# A minibinder against the Uup C-terminal domain

The target is an ABC transporter Uup C-terminal domain-containing protein from a Verrucomicrobiota bacterium.

Target: MDKSKATSARTALTAGSNGNDEDRVTAAPDRPVPGLREQKAQKRLEAETRNAVAKARREKEKRLHELEMKIAALEGQQKELAAALEDPTAYEPGGRATAINRDLSSLADDLARLTAEWENATALVAP

Starting binder: SEAAEELAELREAFAKGASRRKLQRMMAKLTYAMKKALQKDGGDPELIELMRAAGRTRVDILSSQ

Predicted complex (target, then binder):
């Protein structure tokens, strides 16, 4: 039985071995008995795969945390600007109401973009 | 006005416990409606009171999180 895991696509051949046939099937490669060296290589590959998966998960969790911190920071700025709109001096001649509302528009765009990135990152964590 | 309607809808959604994401989308719509109203008549006393009320509502929403 040929079960090379590193080449799962290559195991499309279902090798039955007969030692003395003229049939094309009997011309298929014999199935060697796995040696200690091959078993050790297989275990190392499996460990490397698990490590790669764990690393990818940690990187994704770090990315999600970074996005959440950025979103929280922008929401804090949103709160400060909203509070500034309560001040009646913002509406006096030369006041900042229009500039504050413009900044709120920019924050809304940034928050929408970061939230979409957060959603995409969470979807890639897929169970 | 469009901005007044958006503020009323935002307040209702907040009172009903709408999600943070929904409240953020509604706050964005309110900001765009206020931008249009400011371009039309930035000195309108009714618009000024509306923008101040919108500020209070946004602070309340962002403080509840």
């Amino acid at each position: 039985m040929d079960k090379s895991k590193a080449t799962s696509a290559r195991t499309a051949l279902t090798a039955g071995s007969n030692g003395n046939d003229e049939d094309r099937v009997t011309a298929a490669p014999d199935r060697p008995v796995p040696g200690l060296r091959e078993q050790k290589a297989q275990k190392r590959l499996e460990a490397e795969t698990r490590n790669a998966v764990a690393k990818a998960r940690r990187e994704k969790e770090k990315r999600l945390h970074e996005l959440e911190m950025k979103i929280a920071a922008l929401e804090g700025q949103q709160k400060e600007l909203a509070a500034a709109l309560e001040d009646p001096t913002a509406y006096e001649p030369g006041g900042r109401a229009t500039a504050i509302n413009r900044d709120l528009s920019s924050l809304a765009d940034d928050l929408a973009r970061l939230t979409a990135e957060w959603e995409n990152a969470t979807a890639l964590v897929a169970p | 006005s469009e901005a007044a309607e958006e503020l009323a809808e935002l307040r209702e959604a907040f009172a009903k416990g709408a999600s943070r994401r929904k409240l953020q989308r509604m706050m964005a719509k309110l900001t765009y409606a206020m931008k249009k109203a400011l371009q039309k008549d930035g000195g309108d006393p009714e618009l000024i009171e509306l923008m101040r009320a919108a500020g209070r509502t946004r602070v309340d929403i962002l403080s509840s999180q």

The site spans two target helices, one presenting Glu75, Lys79, Ala82, Glu86 and Tyr91, the other Asn101, Leu104, Ser105 and Glu119. The 65-residue binder meets them with its second and third helices; every residue numbered above 65 belongs to the target. All structures and binding changes described here are computational predictions, not observations.

## Mutant 1

Thr31→Asn + Tyr32→Pro alters helix 2. Thr31 lies against target Leu104 and Ser105 and makes a backbone hydrogen bond with Asn101, while Tyr32 hydrogen-bonds to Asp109. The modelled interface deteriorates sharply. The binder sits differently, and neither new residue holds a contact. Proline probably disturbs the helix, though asparagine may contribute.

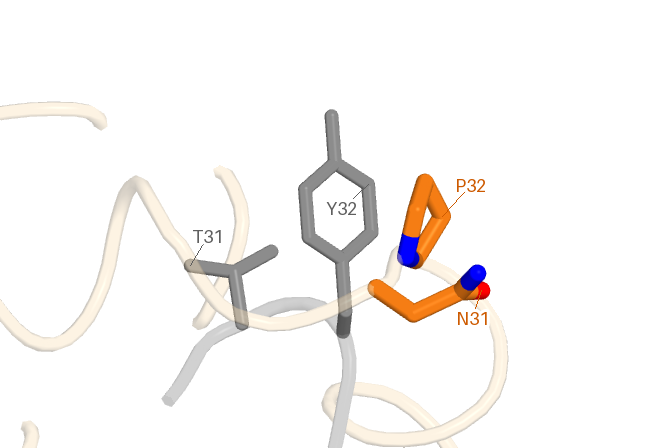
Thr31→Asn + Tyr32→Pro in superposition; close-ups show old side chains gray, new ones orange and any target residues blue. The close-ups each come from a single predicted structure, whose polar contacts are dashed; the description keeps to bonds found in a majority of the models.

## Mutant 2

Arg20→Asn + Arg52→Asn shortens two arginines. Arg20 forms a salt bridge with target Glu75; Arg52, on helix 3, hydrogen-bonds to the Glu86 backbone and touches Pro88 and Tyr91. The modelled interface deteriorates severely, leaving no reliable placement. Asparagine plausibly lacks the reach for these contacts.

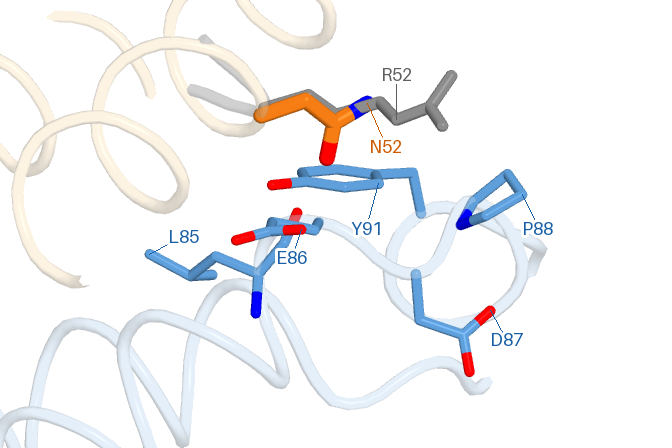
Arg52→Asn superposed beside target Glu86, Pro88 and Tyr91.

## Mutant 3

Thr31→Ser + Gly55→Leu changes the threonine facing target Leu104 and a helix 3 glycine that grazes Ala82, Leu85 and Glu86. A large deterioration of the modelled interface follows, and docking becomes uncertain. Leucine may crowd a close approach between helices, while serine gives up a packing methyl group.

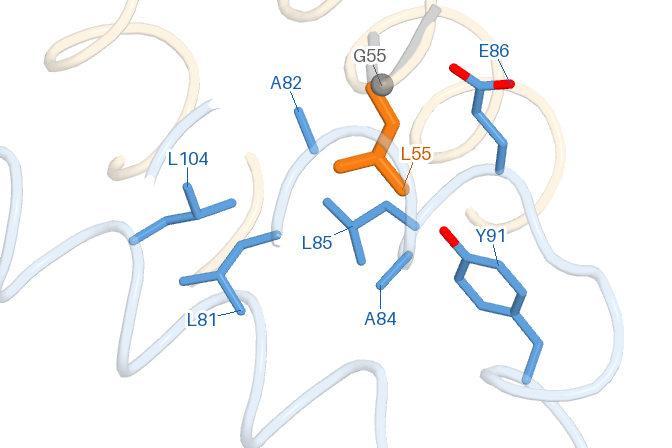
Gly55→Leu superposed beside target Ala82, Leu85 and Glu86.

## Mutant 4

Thr31→His + Val59→Lys replaces two compact residues, the first against target Leu104 and Ser105, the second against Ala82 and Ala83. The modelled interface deteriorates greatly. No dependable arrangement emerges, perhaps because larger polar groups fit these surfaces poorly.

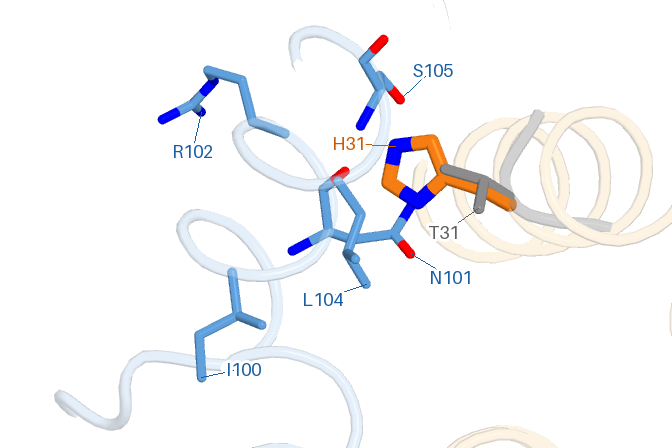
Thr31→His superposed beside target Asn101, Leu104 and Ser105.

## Mutant 5

In Ala28→Glu + Leu38→Ala, both on helix 2, the original alanine brushes target Ala108 and the leucine rests on Asn101. The modelled interface deteriorates steeply, with no settled binding mode. A charge in a confined space or the loss of leucine's packing could be responsible.

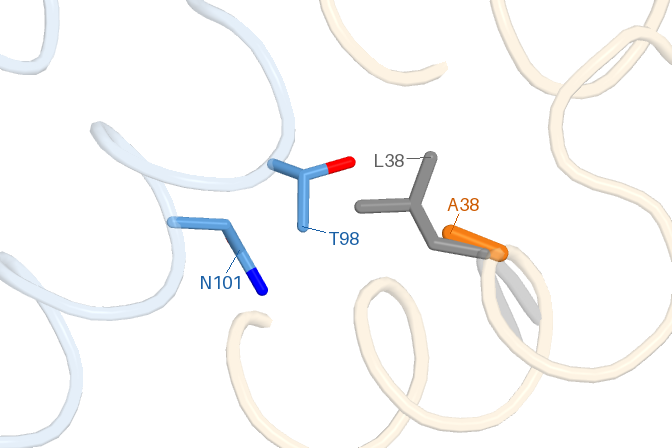
Leu38→Ala superposed beside target Thr98 and Asn101.

## Mutant 6

Arg20→Lys + Thr31→His exchanges the partner of target Glu75 and the threonine beside Asn101 and Leu104. The modelled interface deteriorates heavily, and the binder cannot be placed with confidence. Since lysine preserves the charge, suspicion falls on the bulky histidine, although it is not tested alone.

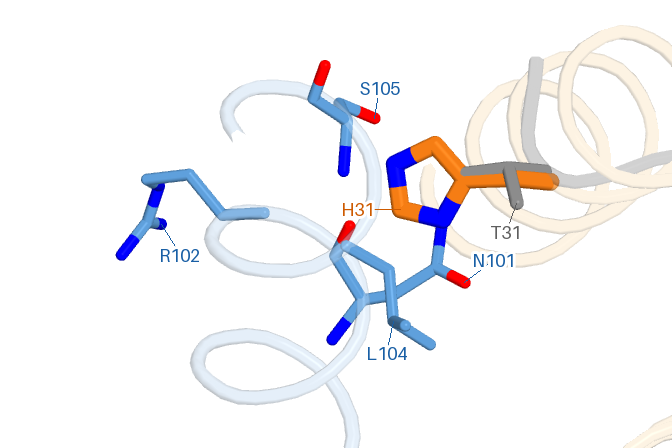
Thr31→His superposed near target Asn101, Arg102 and Ser105.

## Mutant 7

Arg52→Gln + Ser63→Asp modifies helix 3, where Arg52 meets target Glu86, Pro88 and Tyr91, and Ser63 hydrogen-bonds to Lys79. The modelled interface improves, and this mutant becomes the running best.

Asp63 forms a salt bridge with Lys79. Gln52 keeps the hydrogen bond to the Glu86 backbone and lies against Glu86 and Tyr91, although binder Arg58 leaves Ala82. Pairing opposite charges is a likely source of the gain, with glutamine apparently long enough to stand in for arginine.

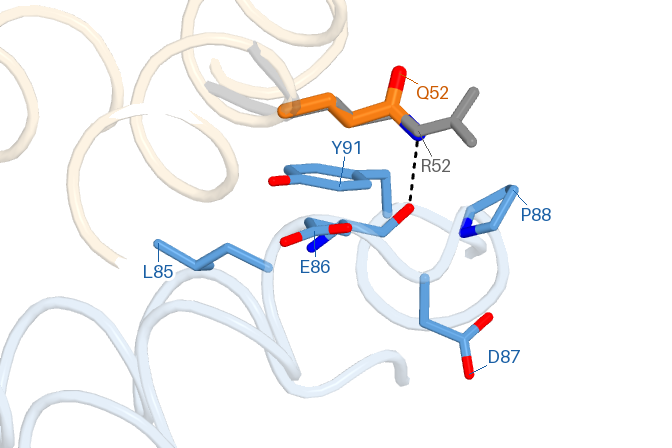
Arg52→Gln beside target Glu86, Pro88 and Tyr91.

## Mutant 8

Thr31→Ile + Arg56→Lys removes the hydroxyl beside target Ser105 and swaps the basic residue resting on Glu86. The modelled interface deteriorates sharply. Both new residues retain their packing, but Thr31's bond to Asn101 and Gln52's to Glu86 disappear, as does Val59's contact with Lys79. A small shift across the interface may be responsible.

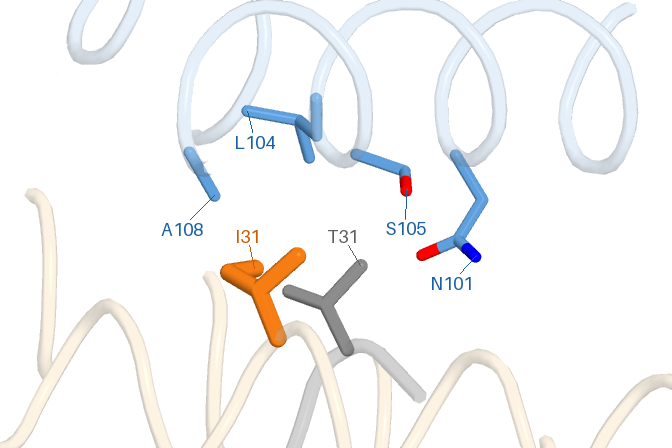
Thr31→Ile beside target Asn101, Leu104 and Ser105.

## Mutant 9

Thr31→Ile + Ala37→Gly changes the threonine facing target Asn101, Leu104 and Ser105, along with an alanine that has no lasting target contact. Deterioration of the modelled interface is severe. Ile31 keeps both the packing and the backbone hydrogen bond, so contacts do not explain the result. Glycine may destabilize helix 2.

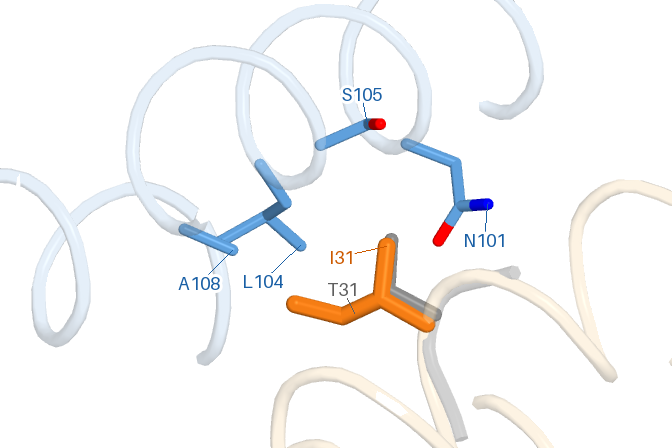
Thr31→Ile near target Leu104, Ser105 and Ala108.

## Mutant 10

Glu5→Arg + Arg58→Met combines a helix 1 position outside the interface with an arginine that only skims target Ala82, Leu85, Asn101 and Leu104. The modelled interface improves, and both replacements join the running best.

Met58 settles against Ala82, and this largely nonpolar patch probably suits it better than a charged group. On helix 2, Arg20, Arg21 and Gln24 gain contacts with target Thr115, Ala116 and Leu111 respectively, while Leu38 loosens from Asn101. Arg5 stays clear of the target but could act indirectly.

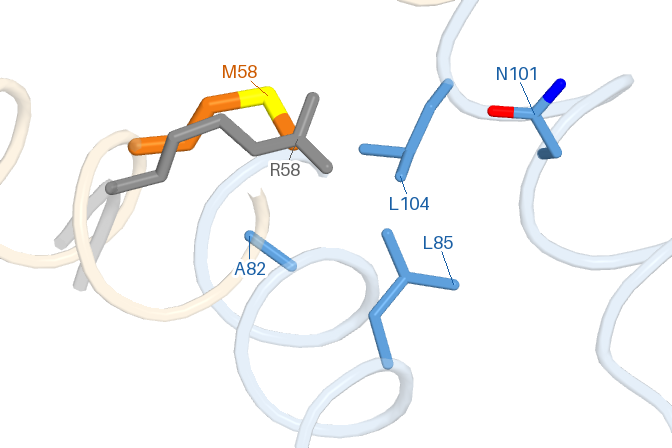
Arg58→Met among target Ala82, Leu85, Asn101 and Leu104.

## Mutant 11

Arg25→Val + Met51→Lys replaces an arginine grazing target Ala112 and a methionine lying across Tyr91 and Asn101. The modelled interface deteriorates greatly, and no credible docking remains. Burying lysine's charge is probably costly, and valine is also a poorer helix former than arginine.

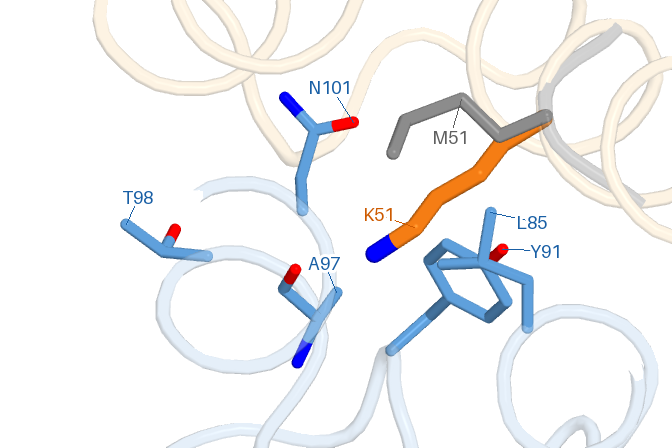
Met51→Lys superposed beside target Leu85, Tyr91 and Asn101.

## Mutant 12

Arg56→Lys + Leu62→Gln alters the arginine on target Glu86 and the leucine against Glu75, Gln78 and Lys79. The modelled interface is essentially unchanged, and the running best stands. Lys56 still touches Glu86; Gln62 meets Glu75 and Lys79 and hydrogen-bonds to Gln78. These polar surroundings seem to accept an amide about as readily as leucine.

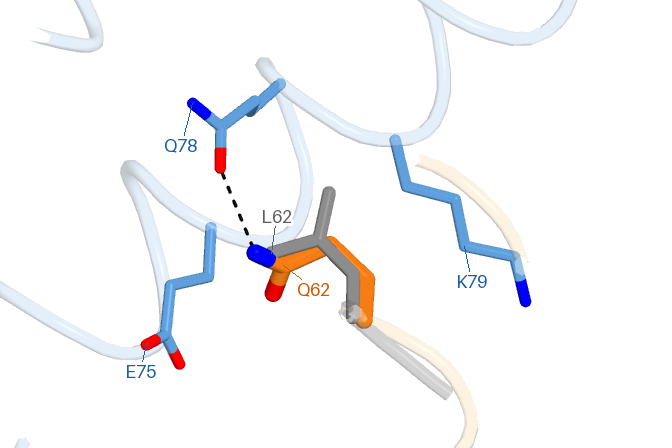
Leu62→Gln beside target Glu75, Gln78 and Lys79.

## Mutant 13

Arg20→Ile + Arg21→Lys changes the salt-bridge partners of target Glu75 and Glu119 respectively. Both also touch Thr115, and Arg21 reaches Ala116. The modelled interface deteriorates steeply. Ile20 hardly reaches Glu75, Lys21 touches Glu119 without bridging, and Thr31 loses its hydrogen bonds. The two ion pairs probably help hold helix 2 in register.

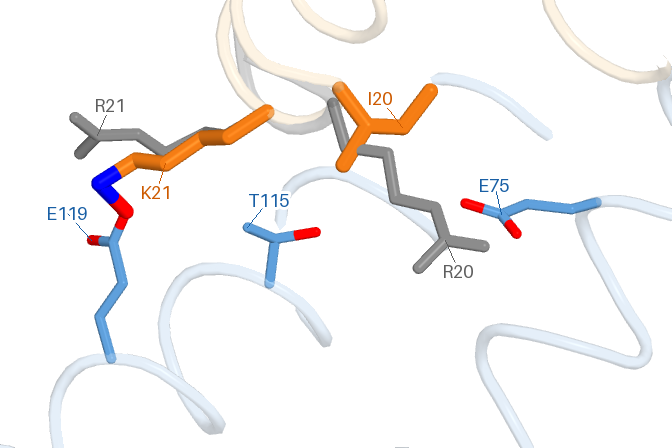
Arg20→Ile + Arg21→Lys superposed near target Glu75, Thr115 and Glu119.

## Mutant 14

Met34→Gln + Arg56→Lys affects side chains resting on target Asn101 and Glu86. The modelled interface deteriorates severely. The binder relocates, leaving Gln34 without a partner and Lys56 just brushing Asn120. Because Lys56 is tolerated in mutant 12, losing methionine's nonpolar packing is the likelier cause.

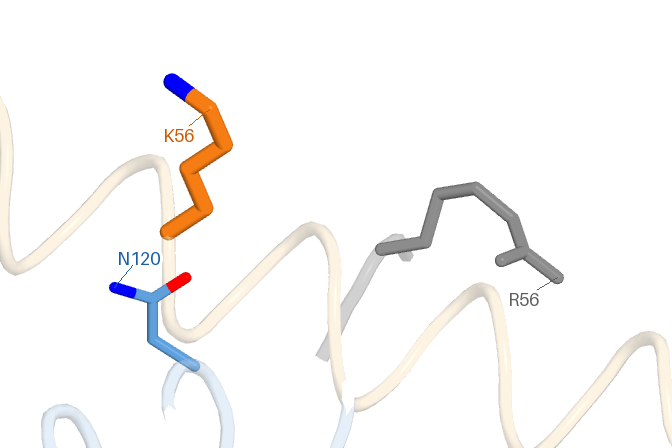
Arg56→Lys in superposition, with target Asn120.

## Mutant 15

Leu38→Tyr + Gly55→Ile enlarges two lightly engaged residues, the first near target Ala97, Thr98 and Asn101, the second near Ala82, Leu85 and Glu86. The result is a large deterioration of the modelled interface. Tyr38 meets Tyr91, Ala97 and Thr98, and Ile55 presses on glycine's former neighbours, but binder Arg20, Gln24 and Thr31 lose contacts. Added bulk may wedge the partners apart.

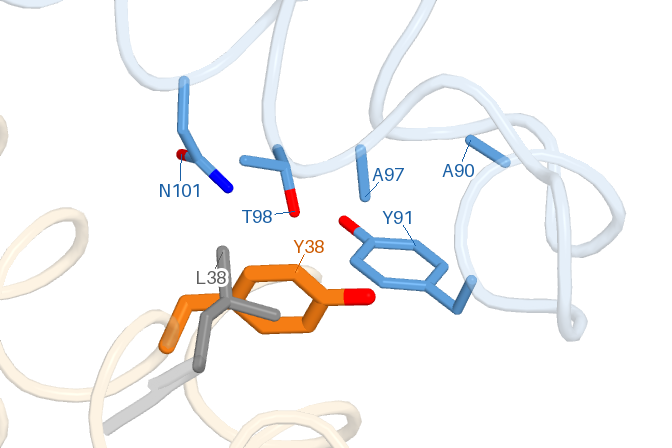
Leu38→Tyr beside target Tyr91, Ala97 and Thr98.

## Mutant 16

Arg21→Glu + Leu38→Asn reverses the charge paired with target Glu119 and puts an amide in place of the leucine near Asn101. The modelled interface deteriorates sharply. In the altered docking, Glu21 has no stable partner and Asn38 hydrogen-bonds to Glu86. Repulsion from Glu119 is a plausible driver.

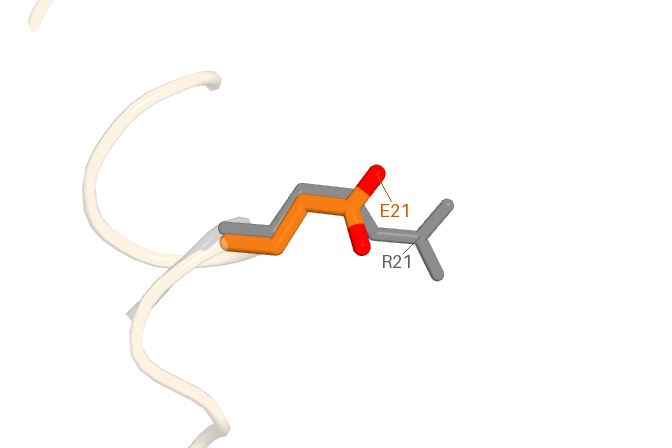
Arg21→Glu with the two binders superposed.

## Mutant 17

Thr31→Ser + Lys35→Leu trims the threonine hydrogen-bonded to target Asn101 and Ser105 and replaces a lysine skimming Asn101. The modelled interface deteriorates. Ser31 still touches Leu104 and Ser105 but loses the hydrogen bonds. Leu35 meets Asn101 and Leu38 gains Ala97, while Met51 leaves Asn101. The new packing apparently cannot offset the losses.

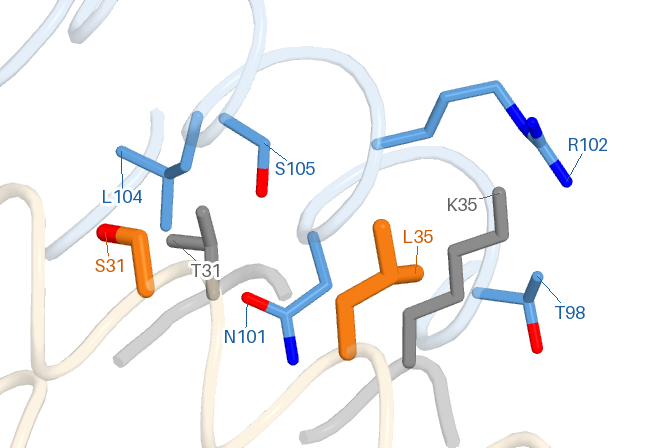
Thr31→Ser + Lys35→Leu beside target Asn101, Leu104 and Ser105.

## Mutant 18

Thr31→Ile + Gln52→Arg replaces the threonine bonded to target Ser105 and restores arginine where glutamine meets Glu86 and Tyr91. The modelled interface holds about level, and neither replacement is kept.

Ile31 retains its packing and backbone bond, but not the bond to Ser105, and Arg52 adds Pro88. Binder Tyr32 bonds to Asp109 and Arg56 bridges to Glu86, while Arg20 and Arg21 lose packing. Gains and losses seem to cancel, suggesting that isoleucine's effect depends on the accompanying replacement.

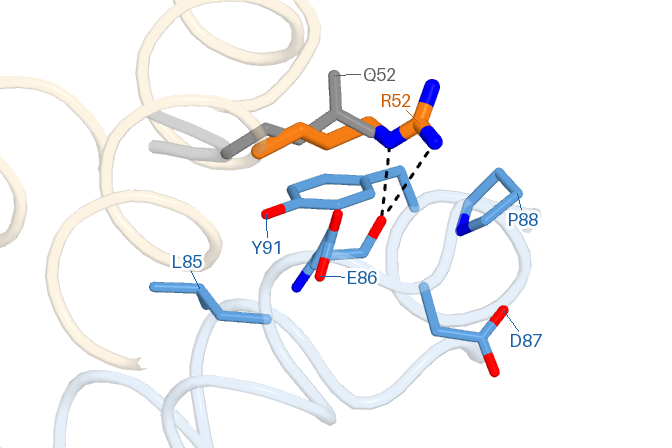
Gln52→Arg beside target Glu86, Pro88 and Tyr91.

## Mutant 19

Val59→Arg + Gln65→Tyr enlarges the valine seated on target Lys79, Ala82 and Ala83 and the terminal residue grazing Glu75. Here the modelled interface deteriorates. Arg59 bridges to Glu86 and Tyr65 leans on Glu75, but positions 58 and 59 both leave Ala82, and Arg20 leaves Thr115. The new ion pair is probably worth less than the lost packing.

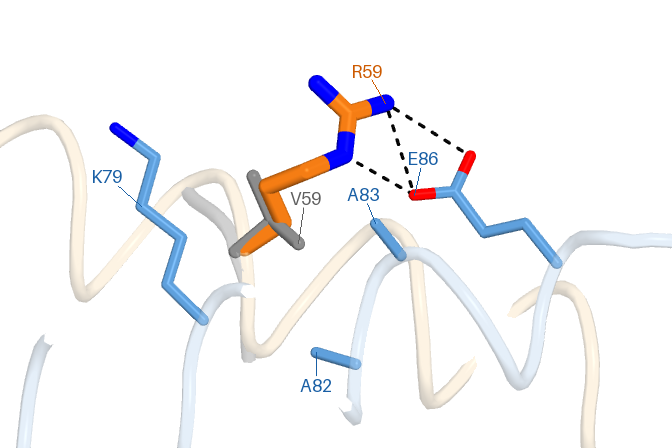
Val59→Arg among target Lys79, Ala82, Ala83 and Glu86.

## What the target asks of a binder

The best design is mutant 10, carrying Glu5→Arg + Arg52→Gln + Arg58→Met + Ser63→Asp. Its modelled interface is confidently placed and greatly improved over the start.

Final binder: SEAARELAELREAFAKGASRRKLQRMMAKLTYAMKKALQKDGGDPELIELMQAAGRTMVDILDSQ

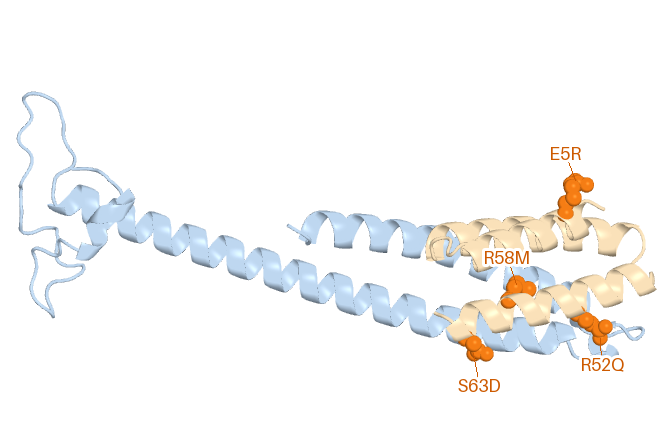
The final complex, with the target pale blue, the binder pale orange and replaced side chains as orange spheres.

The predictions favor a closely packed centre flanked by complementary charges. Binder Arg20, Arg21 and Asp63 pair with target Glu75, Glu119 and Lys79. Nonpolar Met34, Ile48 and Met51 cover the region of Tyr91 and Asn101, while Met58 and Val59 cover Ala82. Threonine is the most dependable choice at 31, combining compact packing with hydrogen bonding, and Gln24 bonds to Gln78. Position 52 accepts glutamine or arginine as a donor to the Glu86 backbone, and 62 accepts leucine or glutamine.

Because the replacements come in pairs, individual effects remain inferences. With that caution, the predictions disfavor bulk at Gly55, charge at 28, 51 or 59, loss of the arginines at 20 and 21, and proline or glycine within helix 2. They reward a new contact chiefly when most of the existing interface stays in place.